The target was the molybdenum cofactor biosynthesis protein MoaE from Methanomicrobia.

Target sequence: MISVTRDDFDVNAVIDRVRRPDMGALVTFLGVVRDDGIEEMDLEAYEEIATKEMETIRDEAFANYPIEAVEIIHRIGRLRVGENILLIVVGAGHRKEAFSACEYILERIKQSVPIWKKEFGMDGSERWVPGEYPGGDA

Starting minibinder sequence: MAEEAIYYVLFEIRGERQNAVAEVDEDLTDDEVLDAAAELLGIDPDEKVRALRVIKLKGAKLSPPRAMLGNAQ

Predicted complex (target, then binder):
């Protein structure tokens, strides 16, 4: 399942939904709001494009890796420190392809999914946090 | 007056794919949209950039600034 949502997700419930007898490995990436001296962040997206790009990335992962299942959930909206942002679950017969596909999916999301981050400081200040490109800031 | 629109741009820089949104003139080619977006983003004019996909966003609205690199987690 591919989802862009304001709702939180239950990590264990997603893992159980992916689990099948033909899978020897499930690899999970969980992205969370880090305490970088902020109180909250707001994630904005162009949801139609974000969903379409994540579906394309899932299809690429199935085409390039011998994996059995992929779940991707990305949250948007206002999130506090410690809240979930992104879950990727990859089920595969063996661990090597599950890890490789999960890394591929994560990198492709960072490259092409249109989601932006605004941070809110303890003093009520706001700032957009832009993405980075290679070589601009190593 | 030239009309402006908001574009999603998937592009290549230093061999890696990046995305951005930018508010630029409608009557530009894909490469011109990227060049205008790159200028707004403050990308060094000597950097070689290549458009991979340019999509005009209907109903989209930018919060400031006029261009921003994607920052998905």

All structures and binding outcomes described here were computed, and none was measured.

The first candidate, R17W, was predicted to strengthen binding over the starting design and became the reference. R17, on the binder's second strand, had hydrogen bonded to target Q111 but lay close to the like charge of target R108. Tryptophan gave up the hydrogen bond while still packing against both helix residues, so relief of charge repulsion was a likely benefit. Binder N71 and Q73 also gained contact with target K117.

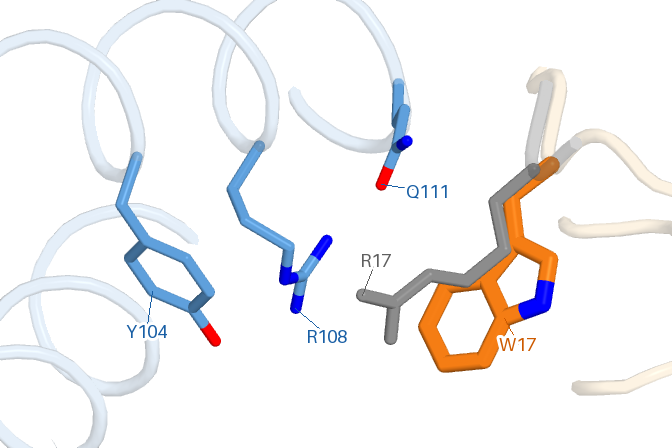
Binder substitution R17W beside target Y104, R108 and Q111, with the old side chain in gray, the new one in orange and target residues in blue. In every panel, a dashed line is a polar contact in that particular model; some don't hold up in repeat predictions, and the text doesn't count them.

With L69D + Q73M, predicted affinity fell. L69, on the binder's fourth strand, had packed against target G131 and E132 and shared a backbone hydrogen bond with G131. Aspartate kept only the G131 packing and may have been repelled by E132. At the binder's C-terminus, methionine traded contacts with target I85, L86 and K117 for one with F29. The effects could not be separated, and neither substitution was kept.

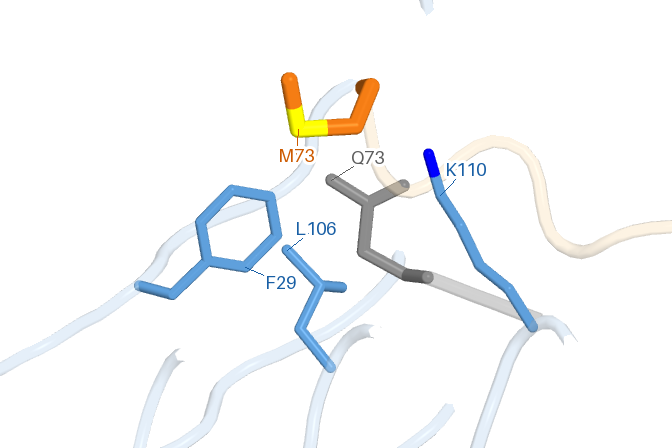
Q73M near target F29, L106 and K110, with the old binder laid onto the new pose.

L10F scored below the reference and was dropped. Leucine on the binder's first strand had rested against target S112, and phenylalanine reached Q111 as well. However, binder L69 lost its backbone hydrogen bond to target G131, and binder M68 and N71 lost contact with target P130. The larger ring may have shifted how the binder sat.

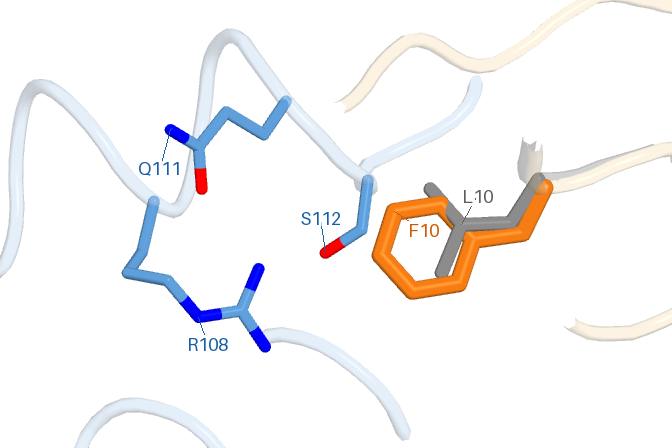
L10F with target R108, Q111 and S112.

L69M left predicted affinity about the same, and the reference stood. Unlike aspartate, methionine preserved the backbone hydrogen bond to target G131, and it packed against Y133 in place of E132. Binder Q73 lost its hydrogen bond to target K117. Position 69 appeared to tolerate a second hydrophobic residue of similar size.

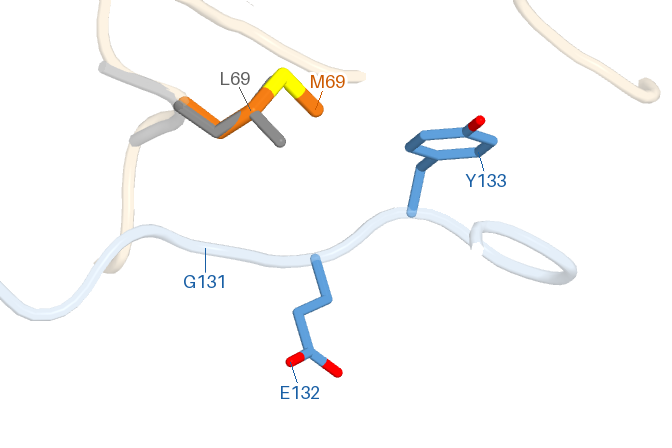
L69M with target G131, E132 and Y133.

The combination L10A + N19I + A72S was predicted to weaken binding greatly and was discarded. No reliable bound arrangement emerged, so only the former contacts could be read. Binder L10 and N19 had both packed against target S112, and N19 had hydrogen bonded to the Q111 backbone. Binder A72 had touched target I109 and paired with the backbone of I115. Isoleucine has no side-chain hydrogen-bonding group, which offered one possible explanation.

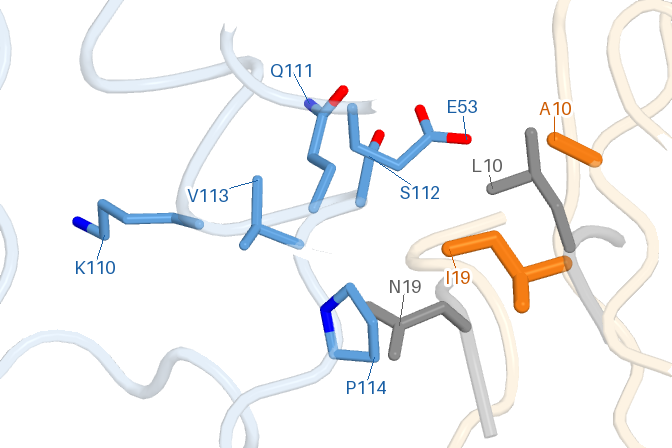
N19I and L10A with target E53, K110, Q111, S112, V113 and P114.

L10W + Q18L + V21I scored far below the reference and was not retained. Its placement on the target was also uncertain. In the reference, binder L10 met target S112, while Q18 and V21 on the binder's second strand met target Y133 and W116, respectively. Tryptophan may have crowded a site where phenylalanine had already fared poorly, but its effect was not isolated.

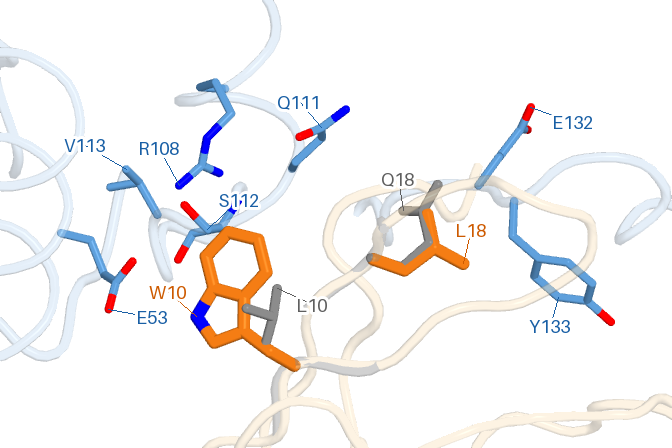
L10W and Q18L with target E53, R108, Q111, S112, V113, E132 and Y133, the variant laid onto the earlier design's pose.

L10M + R14N + A72R was expected to hurt and was set aside, again without a dependable model of the complex. Besides altering the contact with target S112, it shortened the binder loop residue that had packed against target P134 and G135. It also put a long, charged side chain where alanine had sat against target I109. Any of these changes could have contributed.

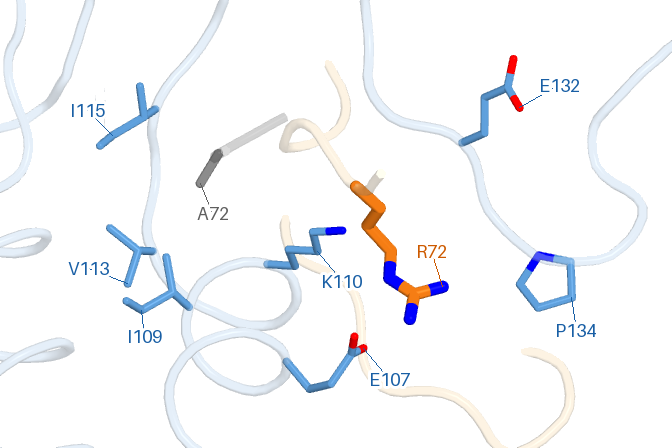
A72R with target E107, I109, K110, V113, I115, E132 and P134, the variant laid onto the earlier design's pose.

For I13T + E16R, predicted affinity was essentially unchanged, and the pair was not carried forward. Threonine on the binder's first strand kept isoleucine's packing against target Y133, added a hydrogen bond to it and reached P134. Arginine on the second strand packed against target P134 as glutamate had, despite the opposite charge. Binder F11 gained contact with target Y133 as binder Q18 moved from that residue to P134.

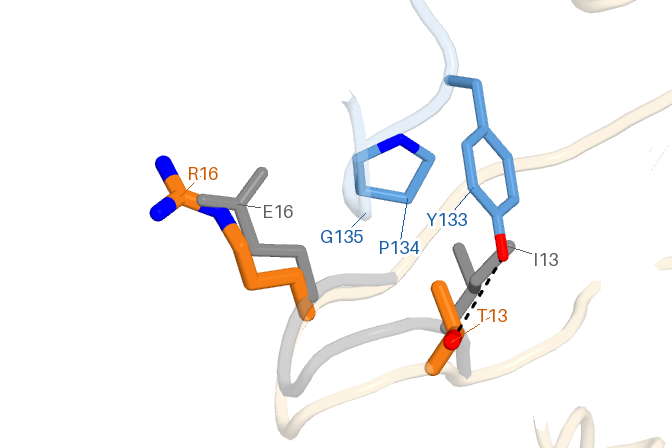
I13T and E16R with target Y133, P134 and G135.

Y8H + I13Y + N71F brought a steep fall in predicted affinity, gave no trustworthy binding geometry and was discarded. Binder Y8 had packed against target I49 and P114 and hydrogen bonded to the S112 backbone, and binder I13 had rested on target Y133. N71, in the binder's tail, had bonded to the backbones of target I115 and V129 and packed against K117, P130 and G131. A shorter ring at 8, added bulk at 13 and loss of the amide at 71 were all plausible liabilities.

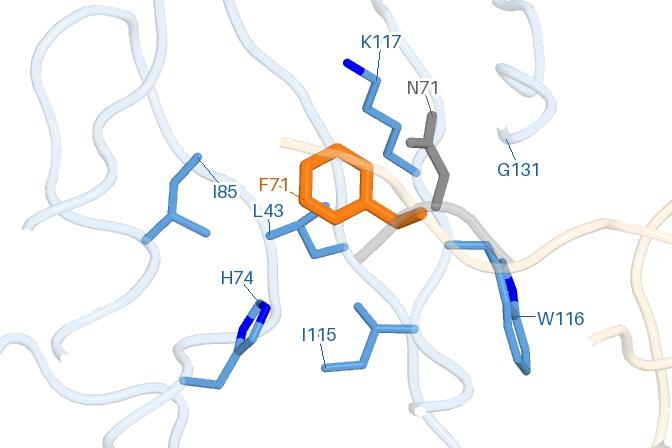
N71F with target L43, H74, I85, I115, W116, K117 and G131.

E16K + M68I scored above the reference and replaced it. Lysine still packed against target P134, and isoleucine on the binder's fourth strand still met target W116, W128 and P130, so the contacts did not explain the gain. A β-branched residue may have steadied the strand. Charge reversal at 16 was a less obvious cause, since the earlier pair containing E16R had been neutral.

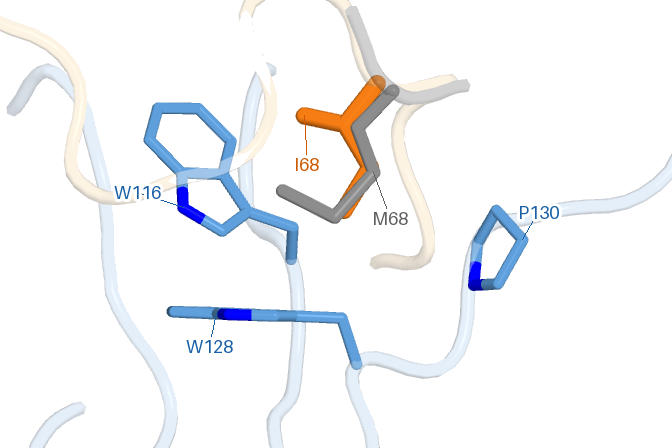
M68I with target W116, W128 and P130.

Q73M alone scored level with the new reference and was not adopted. Glutamine had packed against target G31, I85 and L86, with a backbone hydrogen bond to H74. Methionine kept all of these and added F29, while binder S63 lost a hydrogen bond to target E44. This neutral result suggested that L69D had driven the earlier decline, although the reference had since changed.

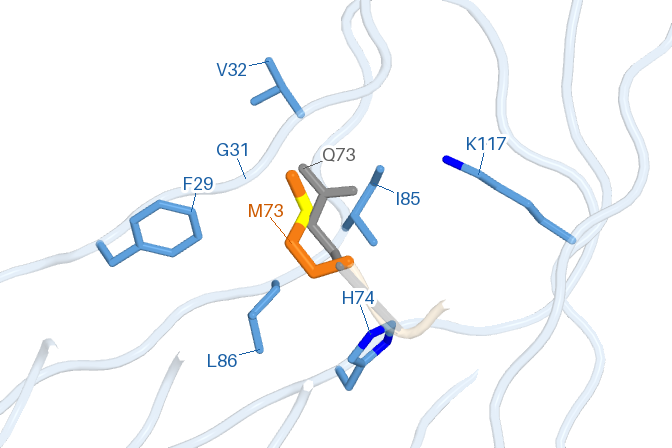
Q73M with target F29, G31, V32, H74, I85, L86 and K117.

Predicted affinity rose with R53K + N71Q + Q73M, which became the reference. Lysine on the binder's third strand preserved the salt bridge to target E53. Glutamine at 71 kept the hydrogen bonds to target I115 and V129 and packed against W116 in place of P130, and binder M73 again reached target F29. Binder I68 lost contact with target P130, and binder L69 lost its backbone bond to target G131. Because Q73M alone had been neutral, the gain probably required at least one of the other substitutions, perhaps through the longer reach of Q71.

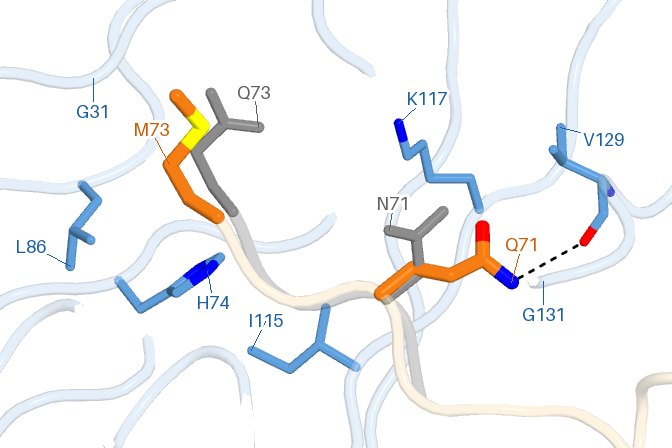
Q73M and N71Q with target G31, H74, L86, I115, K117, V129 and G131.

I13M + R14D + P65I was expected to hurt substantially and was dropped. Binder positions 13 and 14, formerly against target Y133 and G135, no longer held any stable contact. Binder K16, I43 and L69 also lost their contacts with target P134, Y133 and E132, respectively. Isoleucine in the binder loop at 65 still packed against target W128, as proline had. The pattern pointed to a loosened hold on the target's C-terminal loop.

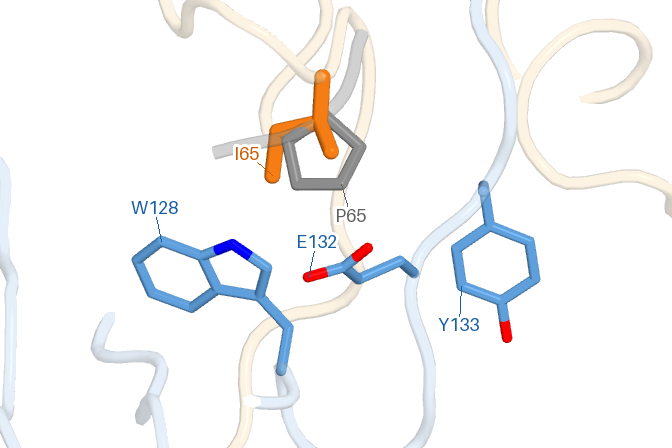
P65I with target W128, E132 and Y133.

Q18A + I68M + M73Q was predicted to weaken binding, so the reference remained. Alanine only grazed target Q111 and P134, whereas glutamine had packed against P134. Methionine at 68 kept the contacts with target W116 and W128. Glutamine at 73 held on to target H74 and I85 but lost F29, G31 and L86, and binder Y8 lost contact with target E53. Reduced packing may have mattered, though no substitution could be singled out.

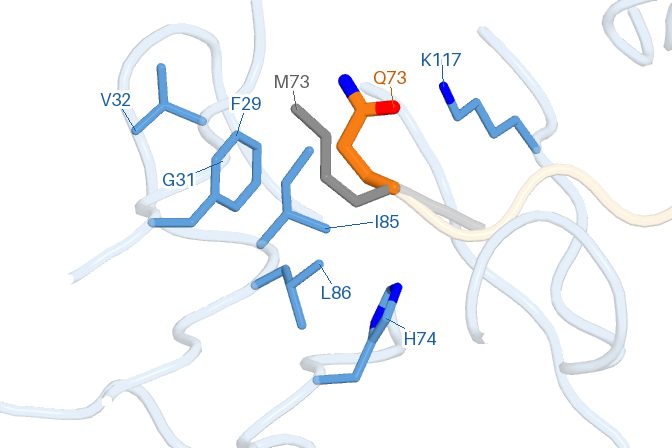
M73Q with target F29, G31, V32, H74, I85, L86 and K117.

Y7F + Q18A + L62K was expected to help and was adopted as the reference. The contacts offered no explanation. Binder position 7, on the first strand, had no lasting target contact before or after, and A18 again only brushed target Q111 and P134. Lysine in the binder loop at 62 lost leucine's marginal contact with target Y46. Q18A was evidently tolerable here, which cast more suspicion on the reversions at 68 and 73 in the preceding candidate.

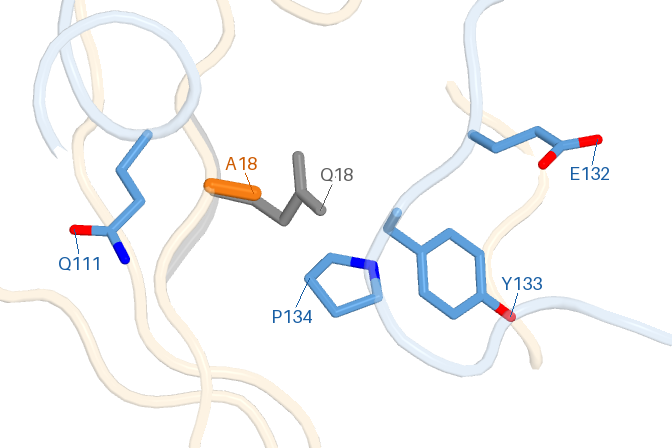
Q18A with target Q111, E132, Y133 and P134.

With L10N + K16G + E47D, predicted affinity fell sharply, and the candidate was not kept. Asparagine exchanged packing against target S112 for a hydrogen bond to the Q111 backbone. Glycine scarcely reached target P134 and may have loosened the second strand, while binder loop position 47 stayed marginal to target Y133. Binder R14 gained contact with target P134, but binder W17, A60 and Q71 lost contact with target R108, Y46 and W116, respectively.

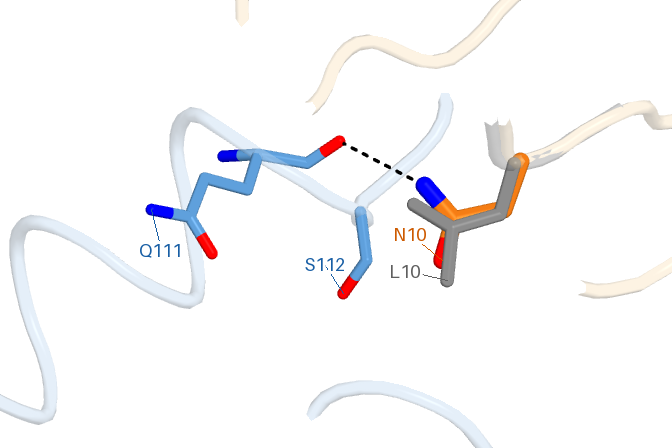
L10N with target Q111 and S112.

I13S scored far below the reference and was discarded. Serine still touched target Y133 and added a hydrogen bond to it, yet binder R14, L69 and Q71 lost their packing against target G135, E132 and W116, respectively. Threonine had formed a hydrogen bond to the same residue without a net penalty, albeit alongside E16R in an earlier reference. The comparison suggested that β-branched bulk mattered more here than the polar contact.

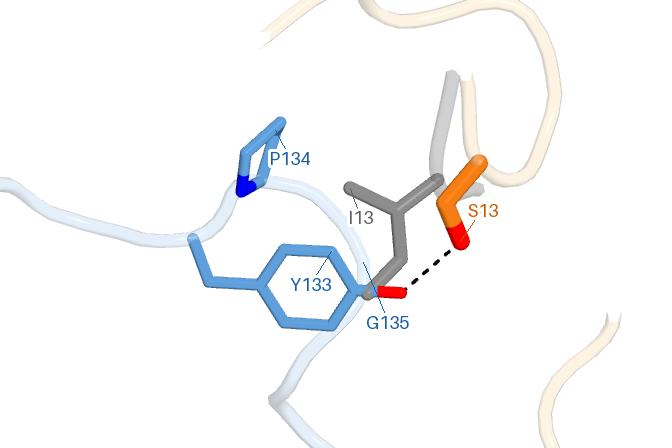
I13S with target Y133, P134 and G135.

The best design overall was the Y7F + Q18A + L62K candidate, which also inherited R17W, E16K, M68I, R53K, N71Q and Q73M. Its predicted affinity was far above that of the starting design, and its interface was modelled with confidence.

Final sequence: MAEEAIFYVLFEIRGKWANAVAEVDEDLTDDEVLDAAAELLGIDPDEKVRALKVIKLKGAKKSPPRAILGQAM

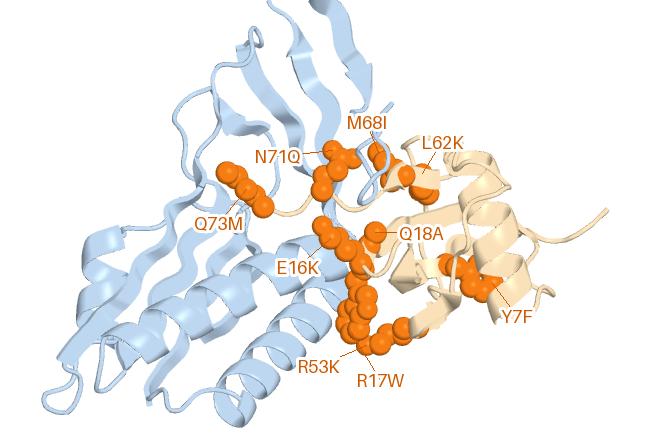
The whole final complex, with the target in pale blue, the binder in pale orange and side chains that differ from the start as orange spheres.

Along the target helix bearing R108, Q111 and S112, the predictions favored an uncharged aromatic at binder position 17 over arginine, and leucine at 10 over phenylalanine. They also supported keeping binder Y8 and N19, which hydrogen bonded to the target backbone, though these were changed only in combinations. Against the target's Y133 loop, they favored a β-branched residue at 13, a hydrophobic one at 69 and retention of R14. At the binder's tail, the favored pattern was an amide at 71 and alanine at 72, both paired with the backbone of target I115, followed by methionine near target I85. Binder I68 covered target W116 and W128, and binder K53 supplied a positive charge for target E53.

The predictions argued most directly against serine at binder position 13 and phenylalanine at 10. Every other replacement of L10 also came in a lower-scoring candidate, as did aspartate at 14 or 69, glycine at 16, phenylalanine at 71 and serine or arginine at 72, but these were never tested alone.